# A nanobody against inositol monophosphatase

The surface this nanobody covered was largely hydrophobic: leucine, valine, isoleucine and phenylalanine side chains on strands, adjoining loops and a short helix. It belonged to an inositol monophosphatase from Sphingomonadaceae, and the sequence may represent just one domain.

The target was: MSKIHLVFGGRVKDPRGLDFEDLGQIDVVGFFADYKAAEKAWRGAAQRTVDDAEMKYVVVHLHKLLEPELG

The starting binder was: QVQLQESGGGSVQAGGSLTLSCAASGYLENYLLMGWFRQAPGKENEGVAAIVPASGRATYADSVKGRFTISRDNAKDTVYLRMNSLKPEDTAIYYCASIYIDTRRDEVIYYWGQGTQVTVSS

Backbone model:
């Protein structure tokens, strides 16, 4: 099954974690069906914020196995 | 566990409109992201739209941009998908999804609803 890739980012309290400081400042980049497209978007967002060590972007794989009909 | 309840699906003629709703358990503003994805018969899942409940910032798939609008009402803990200018190719089961961060484990947690059918006839 192909996966839906979602790219988002925001400022984190610790760059080694996922504790975002302000959910109101989350940058939702987009959905991607192709990992290469998602990686390019993620890398581009990281590049735009390279001067801010506390900005962190992630790719999330939205997986079909979590559908209620399978659970 | 997060519980998501979709509603608002149904049958419409091409060019028509529908609004889907997704009621979330807990406070919507504490969620990182809420979104919609869809699966048509015999096709792969497709992301449709996502919103940051705390800000209202949203993103859309190219296939629905300009036709669909995602919004939220934090007082009702509900996310909406207004679908205008519907086409037969929009026919699918539409799933609400939520993304949450467990900061103690540094884990992204996501849940899906049960889905609501949208059928667009020509």

Nothing here was measured; both the structures and the binding outcomes are predictions. Numbering runs sequentially along each chain, without an antibody scheme.

At the outset, the binder's CDR1 and CDR2 lay over target residues including Phe8, Ile26 and Val28. CDR3 stretched from the target loop around Leu18 to Leu62, and the framework covered Ile4. Each variant was compared with the best binder up to that point, the working design.

## Leu28→Glu

The computed effect of Leu28→Glu on binding was flat. Neither side chain at this CDR1 position steadily touched the target, which probably explains why a charge was tolerated, although binder Leu33 and Val52 lost some contacts. We kept the starting design.

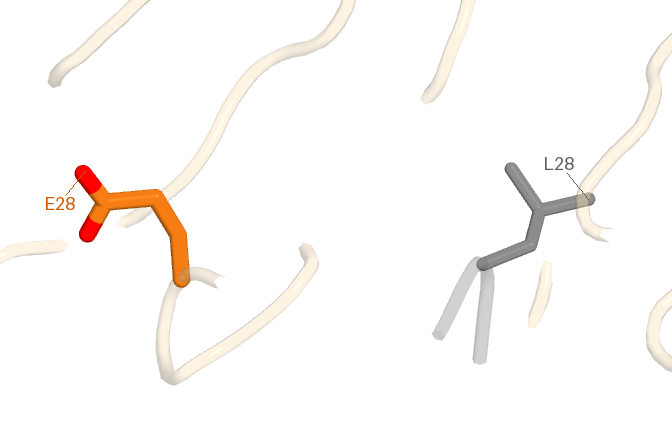
Leu28→Glu, with the old binder laid onto the new pose and no target residue near enough to draw; close-ups show old side chains gray, new ones orange and target residues blue. The close-ups each come from a single predicted structure, whose polar contacts are dashed; the discussion ignores those that don't recur across predictions.

## Leu33→Val and Ser55→Gln

Leu33→Val with Ser55→Gln was predicted to make the binder less potent. In CDR1, leucine had reached the target's Leu6, Phe8 and Val28, while the shorter valine reached only Leu6. In CDR2, Gln55 still met target Gly24, but binder Arg57 lost its salt bridge to Asp27. Either mutation could have been responsible, and neither was kept.

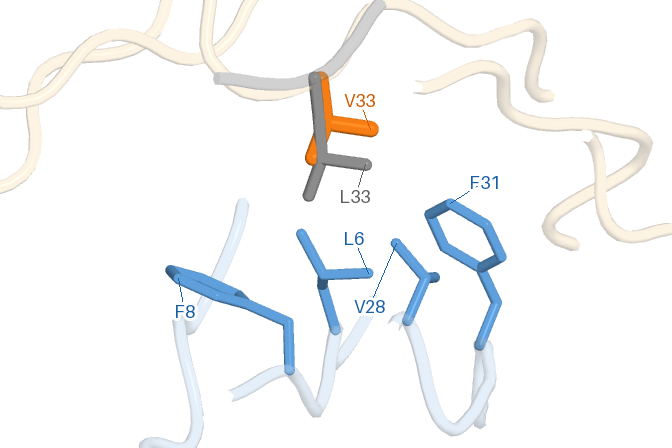
Leu33→Val, with target Leu6, Phe8, Val28 and Phe31.

## Val52→Leu and Glu107→Ser

Carrying Val52→Leu and Glu107→Ser, the modelled binder bound more readily. Leu52 in CDR2 kept valine's partners, target Ile26 and Val28, perhaps filling that hydrophobic space better. Position 107 in CDR3 only grazed target Leu18, before and after. Elsewhere, binder Leu33 traded Phe8 and Val28 for Phe31, and Gln39 gained a hydrogen bond to target Ser2. The credit could not be divided, and both mutations entered the working design.

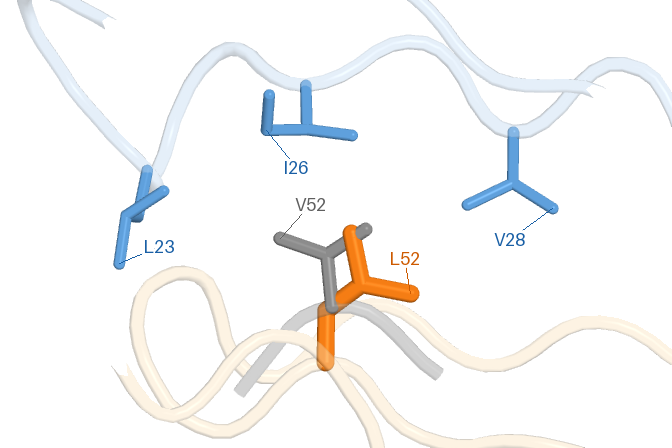
Val52→Leu, with target Leu23, Ile26 and Val28.

## Tyr110→Met

We made one change in CDR3, Tyr110→Met, and predicted binding declined steeply. Tyrosine had rested against target Leu62 and His63 and hydrogen-bonded to the His63 backbone. Methionine lay against Leu62, Leu65 and Leu66 instead, and the whole pose shifted, costing contacts in CDR2 and the framework. The long, flexible chain may have favored a position that suited the rest of the binder poorly. Tyrosine stayed.

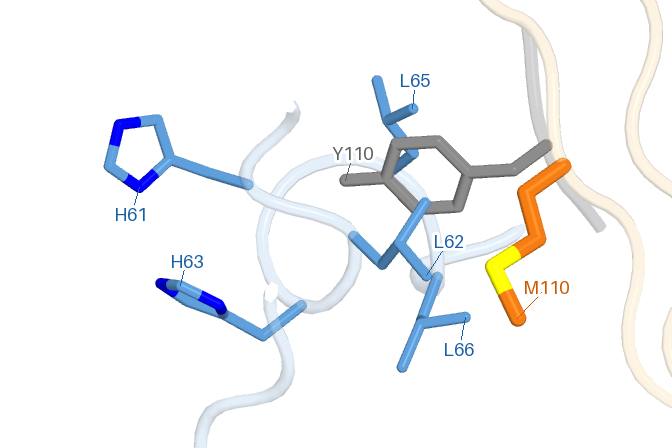
Tyr110→Met, with target His61, Leu62, His63, Leu65 and Leu66.

## Ser55→Thr and Asp106→Ser

Ser55→Thr with Asp106→Ser computed as negative for binding. Thr55 preserved the contact with target Gly24, though binder Ala54 lost Leu23. In CDR3, Asp106 had sat against target Gly17 and hydrogen-bonded to the Leu18 backbone; the shorter serine merely brushed that loop. The missing bond was a plausible cause, but was not tested alone. We dropped both.

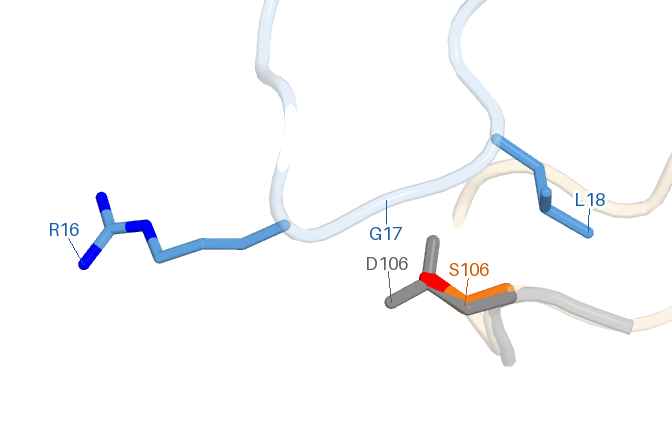
Asp106→Ser, with target Arg16, Gly17 and Leu18.

## Ala54→Phe

Ala54→Phe, in CDR2, rendered the binder less potent in the model. The ring found no partner beyond target Leu23, which alanine already touched, and binder Arg57 lost its hydrogen bonds to the backbone of Gly24 and Ile26. The bulk may have disturbed the loop's seating. Alanine remained.

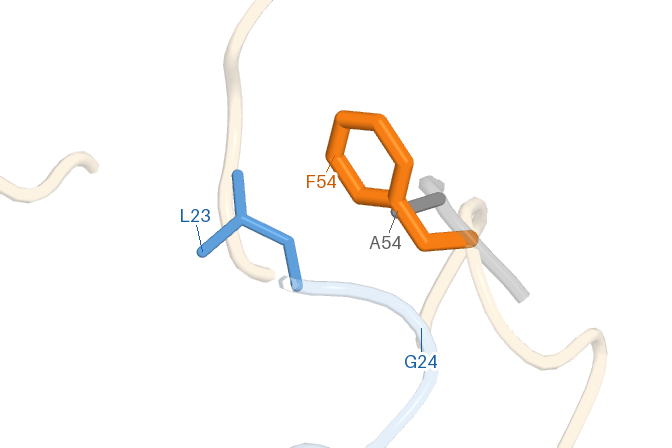
Ala54→Phe, with target Leu23 and Gly24.

## Ser55→Gln and Asp106→Leu

With Ser55→Gln and Asp106→Leu, the binder was predicted to bind far less readily. It could no longer be placed reliably, so nothing could be said about what replaced the contacts with target Gly24, Gly17 and Leu18. A leucine side chain cannot make aspartate's hydrogen bond, but Gln55 may also have contributed. The pair was discarded.

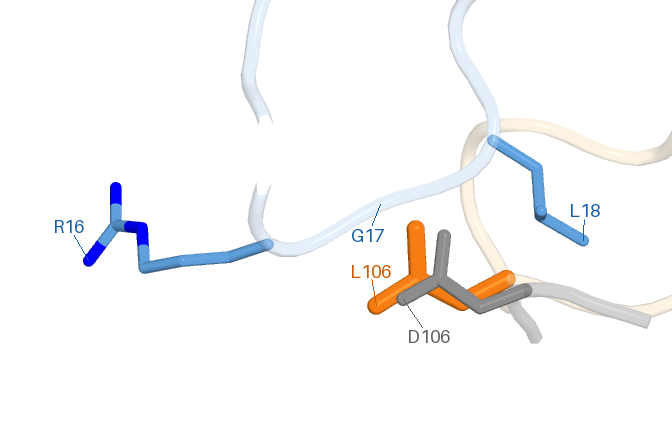
Asp106→Leu, with target Arg16, Gly17 and Leu18.

## Tyr31→His and Tyr110→Val

The next mutations were Tyr31→His and Tyr110→Val, and the predicted outcome was an improvement. Position 31 in CDR1 only skimmed target Leu23 with either ring. Val110 gave up His63 but held Leu62, which the binder's framework Phe37 now reached too. So the tyrosine's hydrogen bond was dispensable here, and compact valine may have let the framework settle where methionine had not. His31 could share the credit, and we carried both forward.

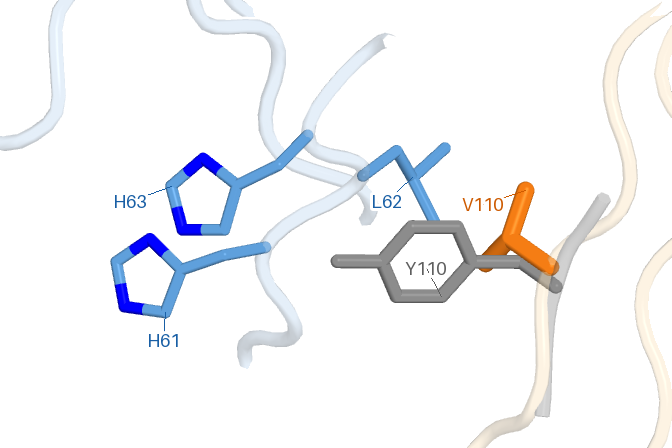
Tyr110→Val, with target His61, Leu62 and His63.

## Leu32→Val and Ile101→Leu

Computed binding fell with Leu32→Val and Ile101→Leu. In CDR1, Val32 hardly reached target Phe8 and Ile26, against which leucine had nestled. In CDR3, Leu101 kept Phe20 but lost isoleucine's contacts with Phe8 and Leu18. Both substitutions were conservative, yet both thinned the cover over Phe8, suggesting that length and branching mattered. Neither was retained.

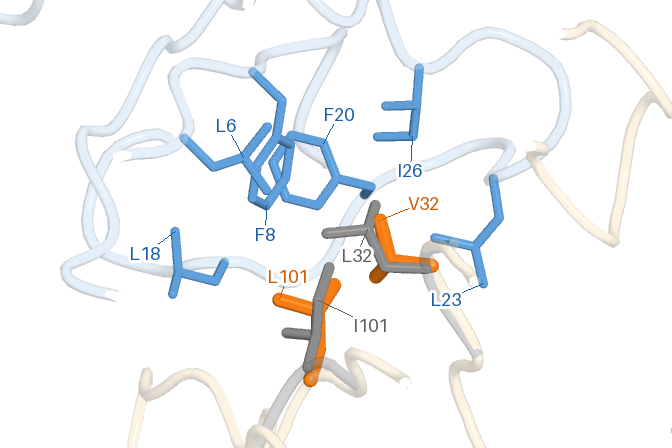
Ile101→Leu and Leu32→Val, with target Leu6, Phe8, Leu18, Phe20, Leu23 and Ile26.

## Leu32→Phe and Val108→Ile

Leu32→Phe with Val108→Ile was expected to leave the binder much less potent. Yet contacts grew: Phe32 added target Phe20 and Leu23 to Phe8 and Ile26, while Ile108 in CDR3 added Leu18 to Phe8 and Val60. The contacts alone did not explain the loss, though two larger side chains may have crowded Phe8. The working design stood.

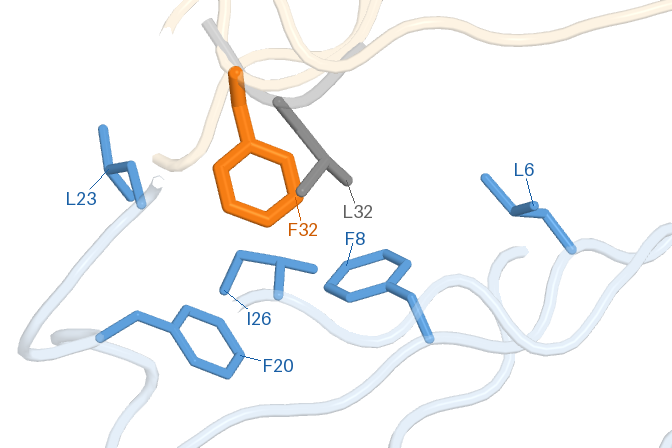
Leu32→Phe, with target Leu6, Phe8, Phe20, Leu23 and Ile26.

## Leu33→Phe and Leu52→Trp

Given Leu33→Phe and Leu52→Trp, the modelled binder bound much less readily. Phe33 kept target Phe31 and added Leu6, but Trp52 held only Val28, losing Ile26, and binder Ile99 came away from Leu62. One or both rings were perhaps too bulky to lie against these strands. Both leucines stayed.

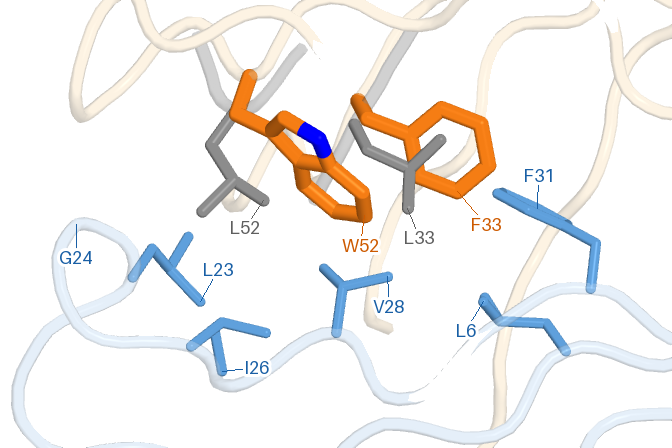
Leu52→Trp and Leu33→Phe, with target Leu6, Leu23, Gly24, Ile26, Val28 and Phe31.

## Ile101→Thr

We changed Ile101→Thr alone, and predicted binding dropped sharply. Isoleucine had spanned target Phe8, Leu18 and Phe20; threonine retained only Phe20. It shares isoleucine's branching but is shorter and carries a hydroxyl, probably a poor match for this oily patch. Leucine had lost the same contacts, so both shape and hydrophobicity seemed to count. Isoleucine remained.

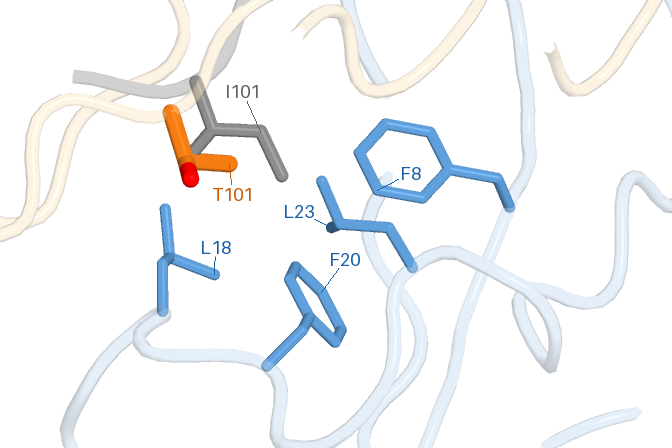
Ile101→Thr, with target Phe8, Leu18, Phe20 and Leu23.

## Tyr111→Leu

Tyr111→Leu computed as strongly negative for binding. Neither residue at this CDR3 position made lasting contact with the target. Other contacts rearranged, with neighboring Trp112 losing target Ile4 and binder Ile99 gaining Leu6, but these did not clearly account for so large a loss. The tyrosine, which we kept, may have supported the loop's shape.

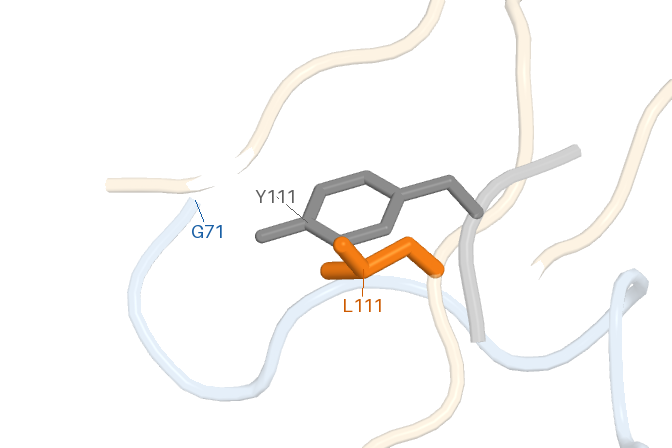
Tyr111→Leu, with target Gly71.

## Ala58→Thr

Ala58→Thr was predicted to make the binder more potent. This CDR2 position had no steady target contact as either residue, so the contacts offered no explanation. Threonine favors extended backbone conformations and might have steadied the binder locally. It joined the working design.

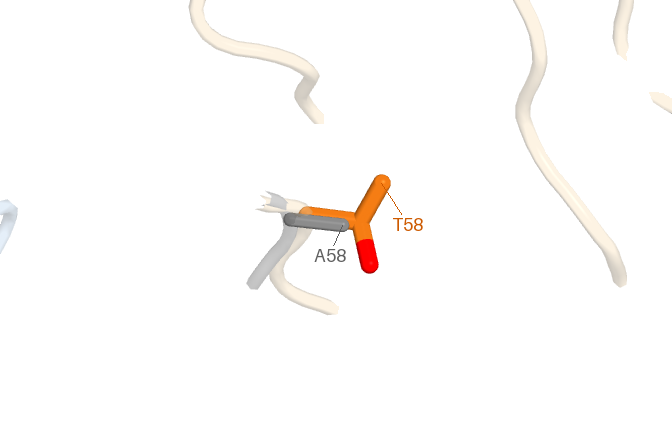
Ala58→Thr, with no target residue near enough to draw.

## Leu52→Tyr and Ile99→Phe

Bearing Leu52→Tyr and Ile99→Phe, the binder was expected to bind far less readily. Like tryptophan earlier, Tyr52 kept target Val28 and lost Ile26. Phe99 in CDR3 added Leu6 to its Leu62 contact, but binder Ala50, Tyr95 and Trp112 lost Phe31, Met1 and Ile4, respectively. Either ring might have propped the surfaces apart, and neither was adopted.

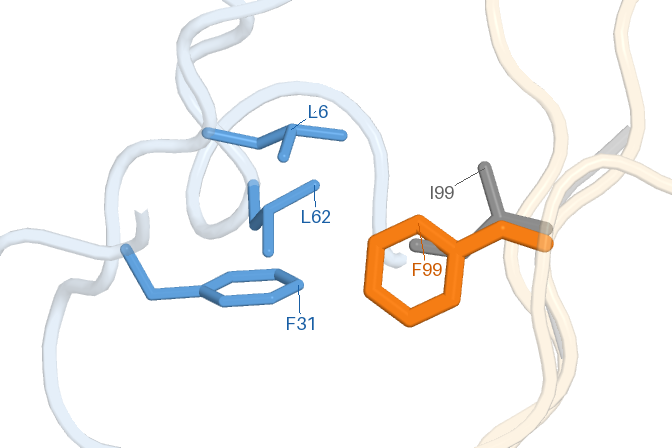
Ile99→Phe, with target Leu6, Phe31 and Leu62.

## Leu28→Glu

We made Leu28→Glu again, now in the updated working design, and predicted binding was essentially unchanged. Once more, neither side chain steadily engaged the target, consistent with a site outside the interface. Leucine stayed.

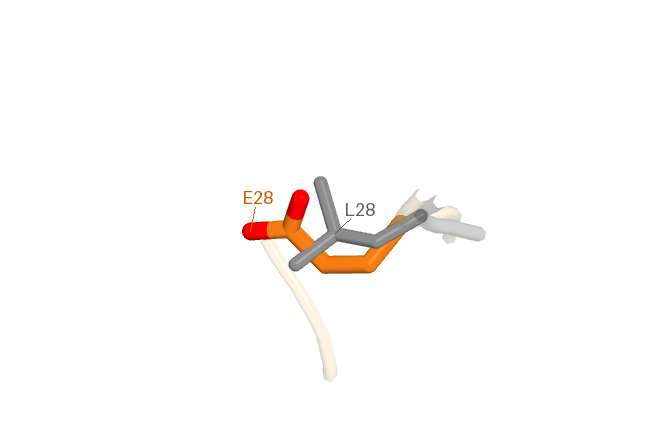
Leu28→Glu, with no target residue near enough to draw.

## Ser55→Gly

The computed result for Ser55→Gly was about level. Glycine gave up serine's contact with target Gly24, while binder Leu52 lost Ile26 and Leu33 regained Val28. Serine's contact apparently contributed little, or was compensated. We retained serine.

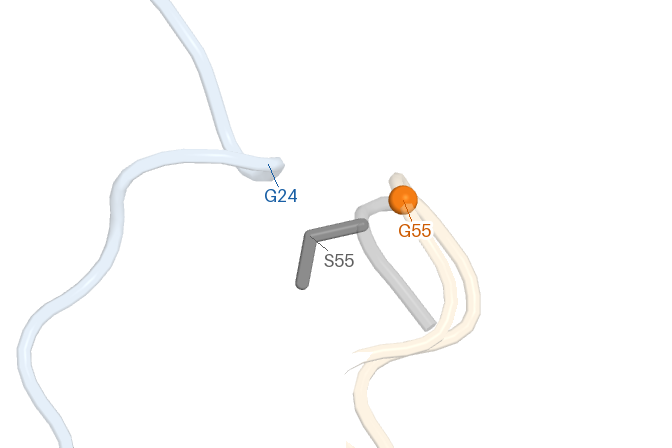
Ser55→Gly, with target Gly24.

## The resulting design and what the target favored

The best design carried Tyr31→His, Val52→Leu, Ala58→Thr, Glu107→Ser and Tyr110→Val. Its predicted binding was far better than the starting binder's, and its interface was modelled with confidence.

Its sequence was: QVQLQESGGGSVQAGGSLTLSCAASGYLENHLLMGWFRQAPGKENEGVAAILPASGRTTYADSVKGRFTISRDNAKDTVYLRMNSLKPEDTAIYYCASIYIDTRRDSVIVYWGQGTQVTVSS

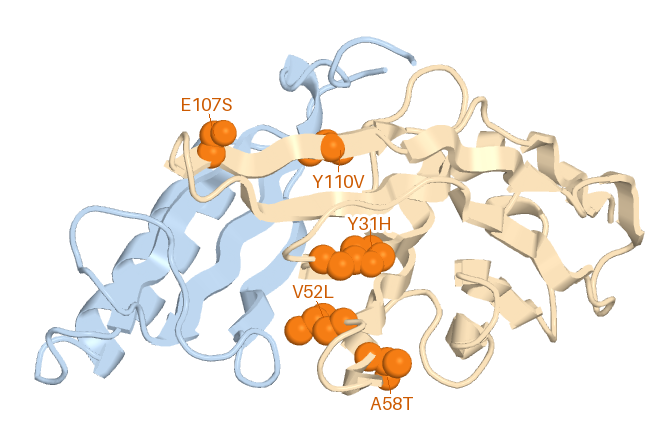
The final complex, with the target pale blue, the binder pale orange and side chains that differ from the start as orange spheres.

The predictions favored medium-sized aliphatic side chains over the target's hydrophobic face: binder Leu32 against Phe8 and Ile26, Leu33 against Phe31, Leu52 against Ile26 and Val28, and Val108 against Phe8 and Val60. Ile99 and Val110 covered target Leu62 alongside framework Phe37 and Trp112. Ile101, by target Phe20, was supported by a mutation tested alone, whereas most of these preferences rested on paired changes.

Around the edge, the models favored a small residue at binder position 54 and Asp106 for its bond to the target's Leu18 backbone. They also preferred Thr58 and Tyr111, although neither steadily touched the target. Position 28 accepted a charge, and position 55 accepted glycine.

The choices to avoid, by these predictions, were a small polar residue at 101, methionine at 110, leucine at 111, and new aromatic rings at 32, 33, 52, 54 or 99. Variants with valine at 32 or 33 also fared worse. On this surface, a close fit appeared to matter more than extra bulk or extra contacts.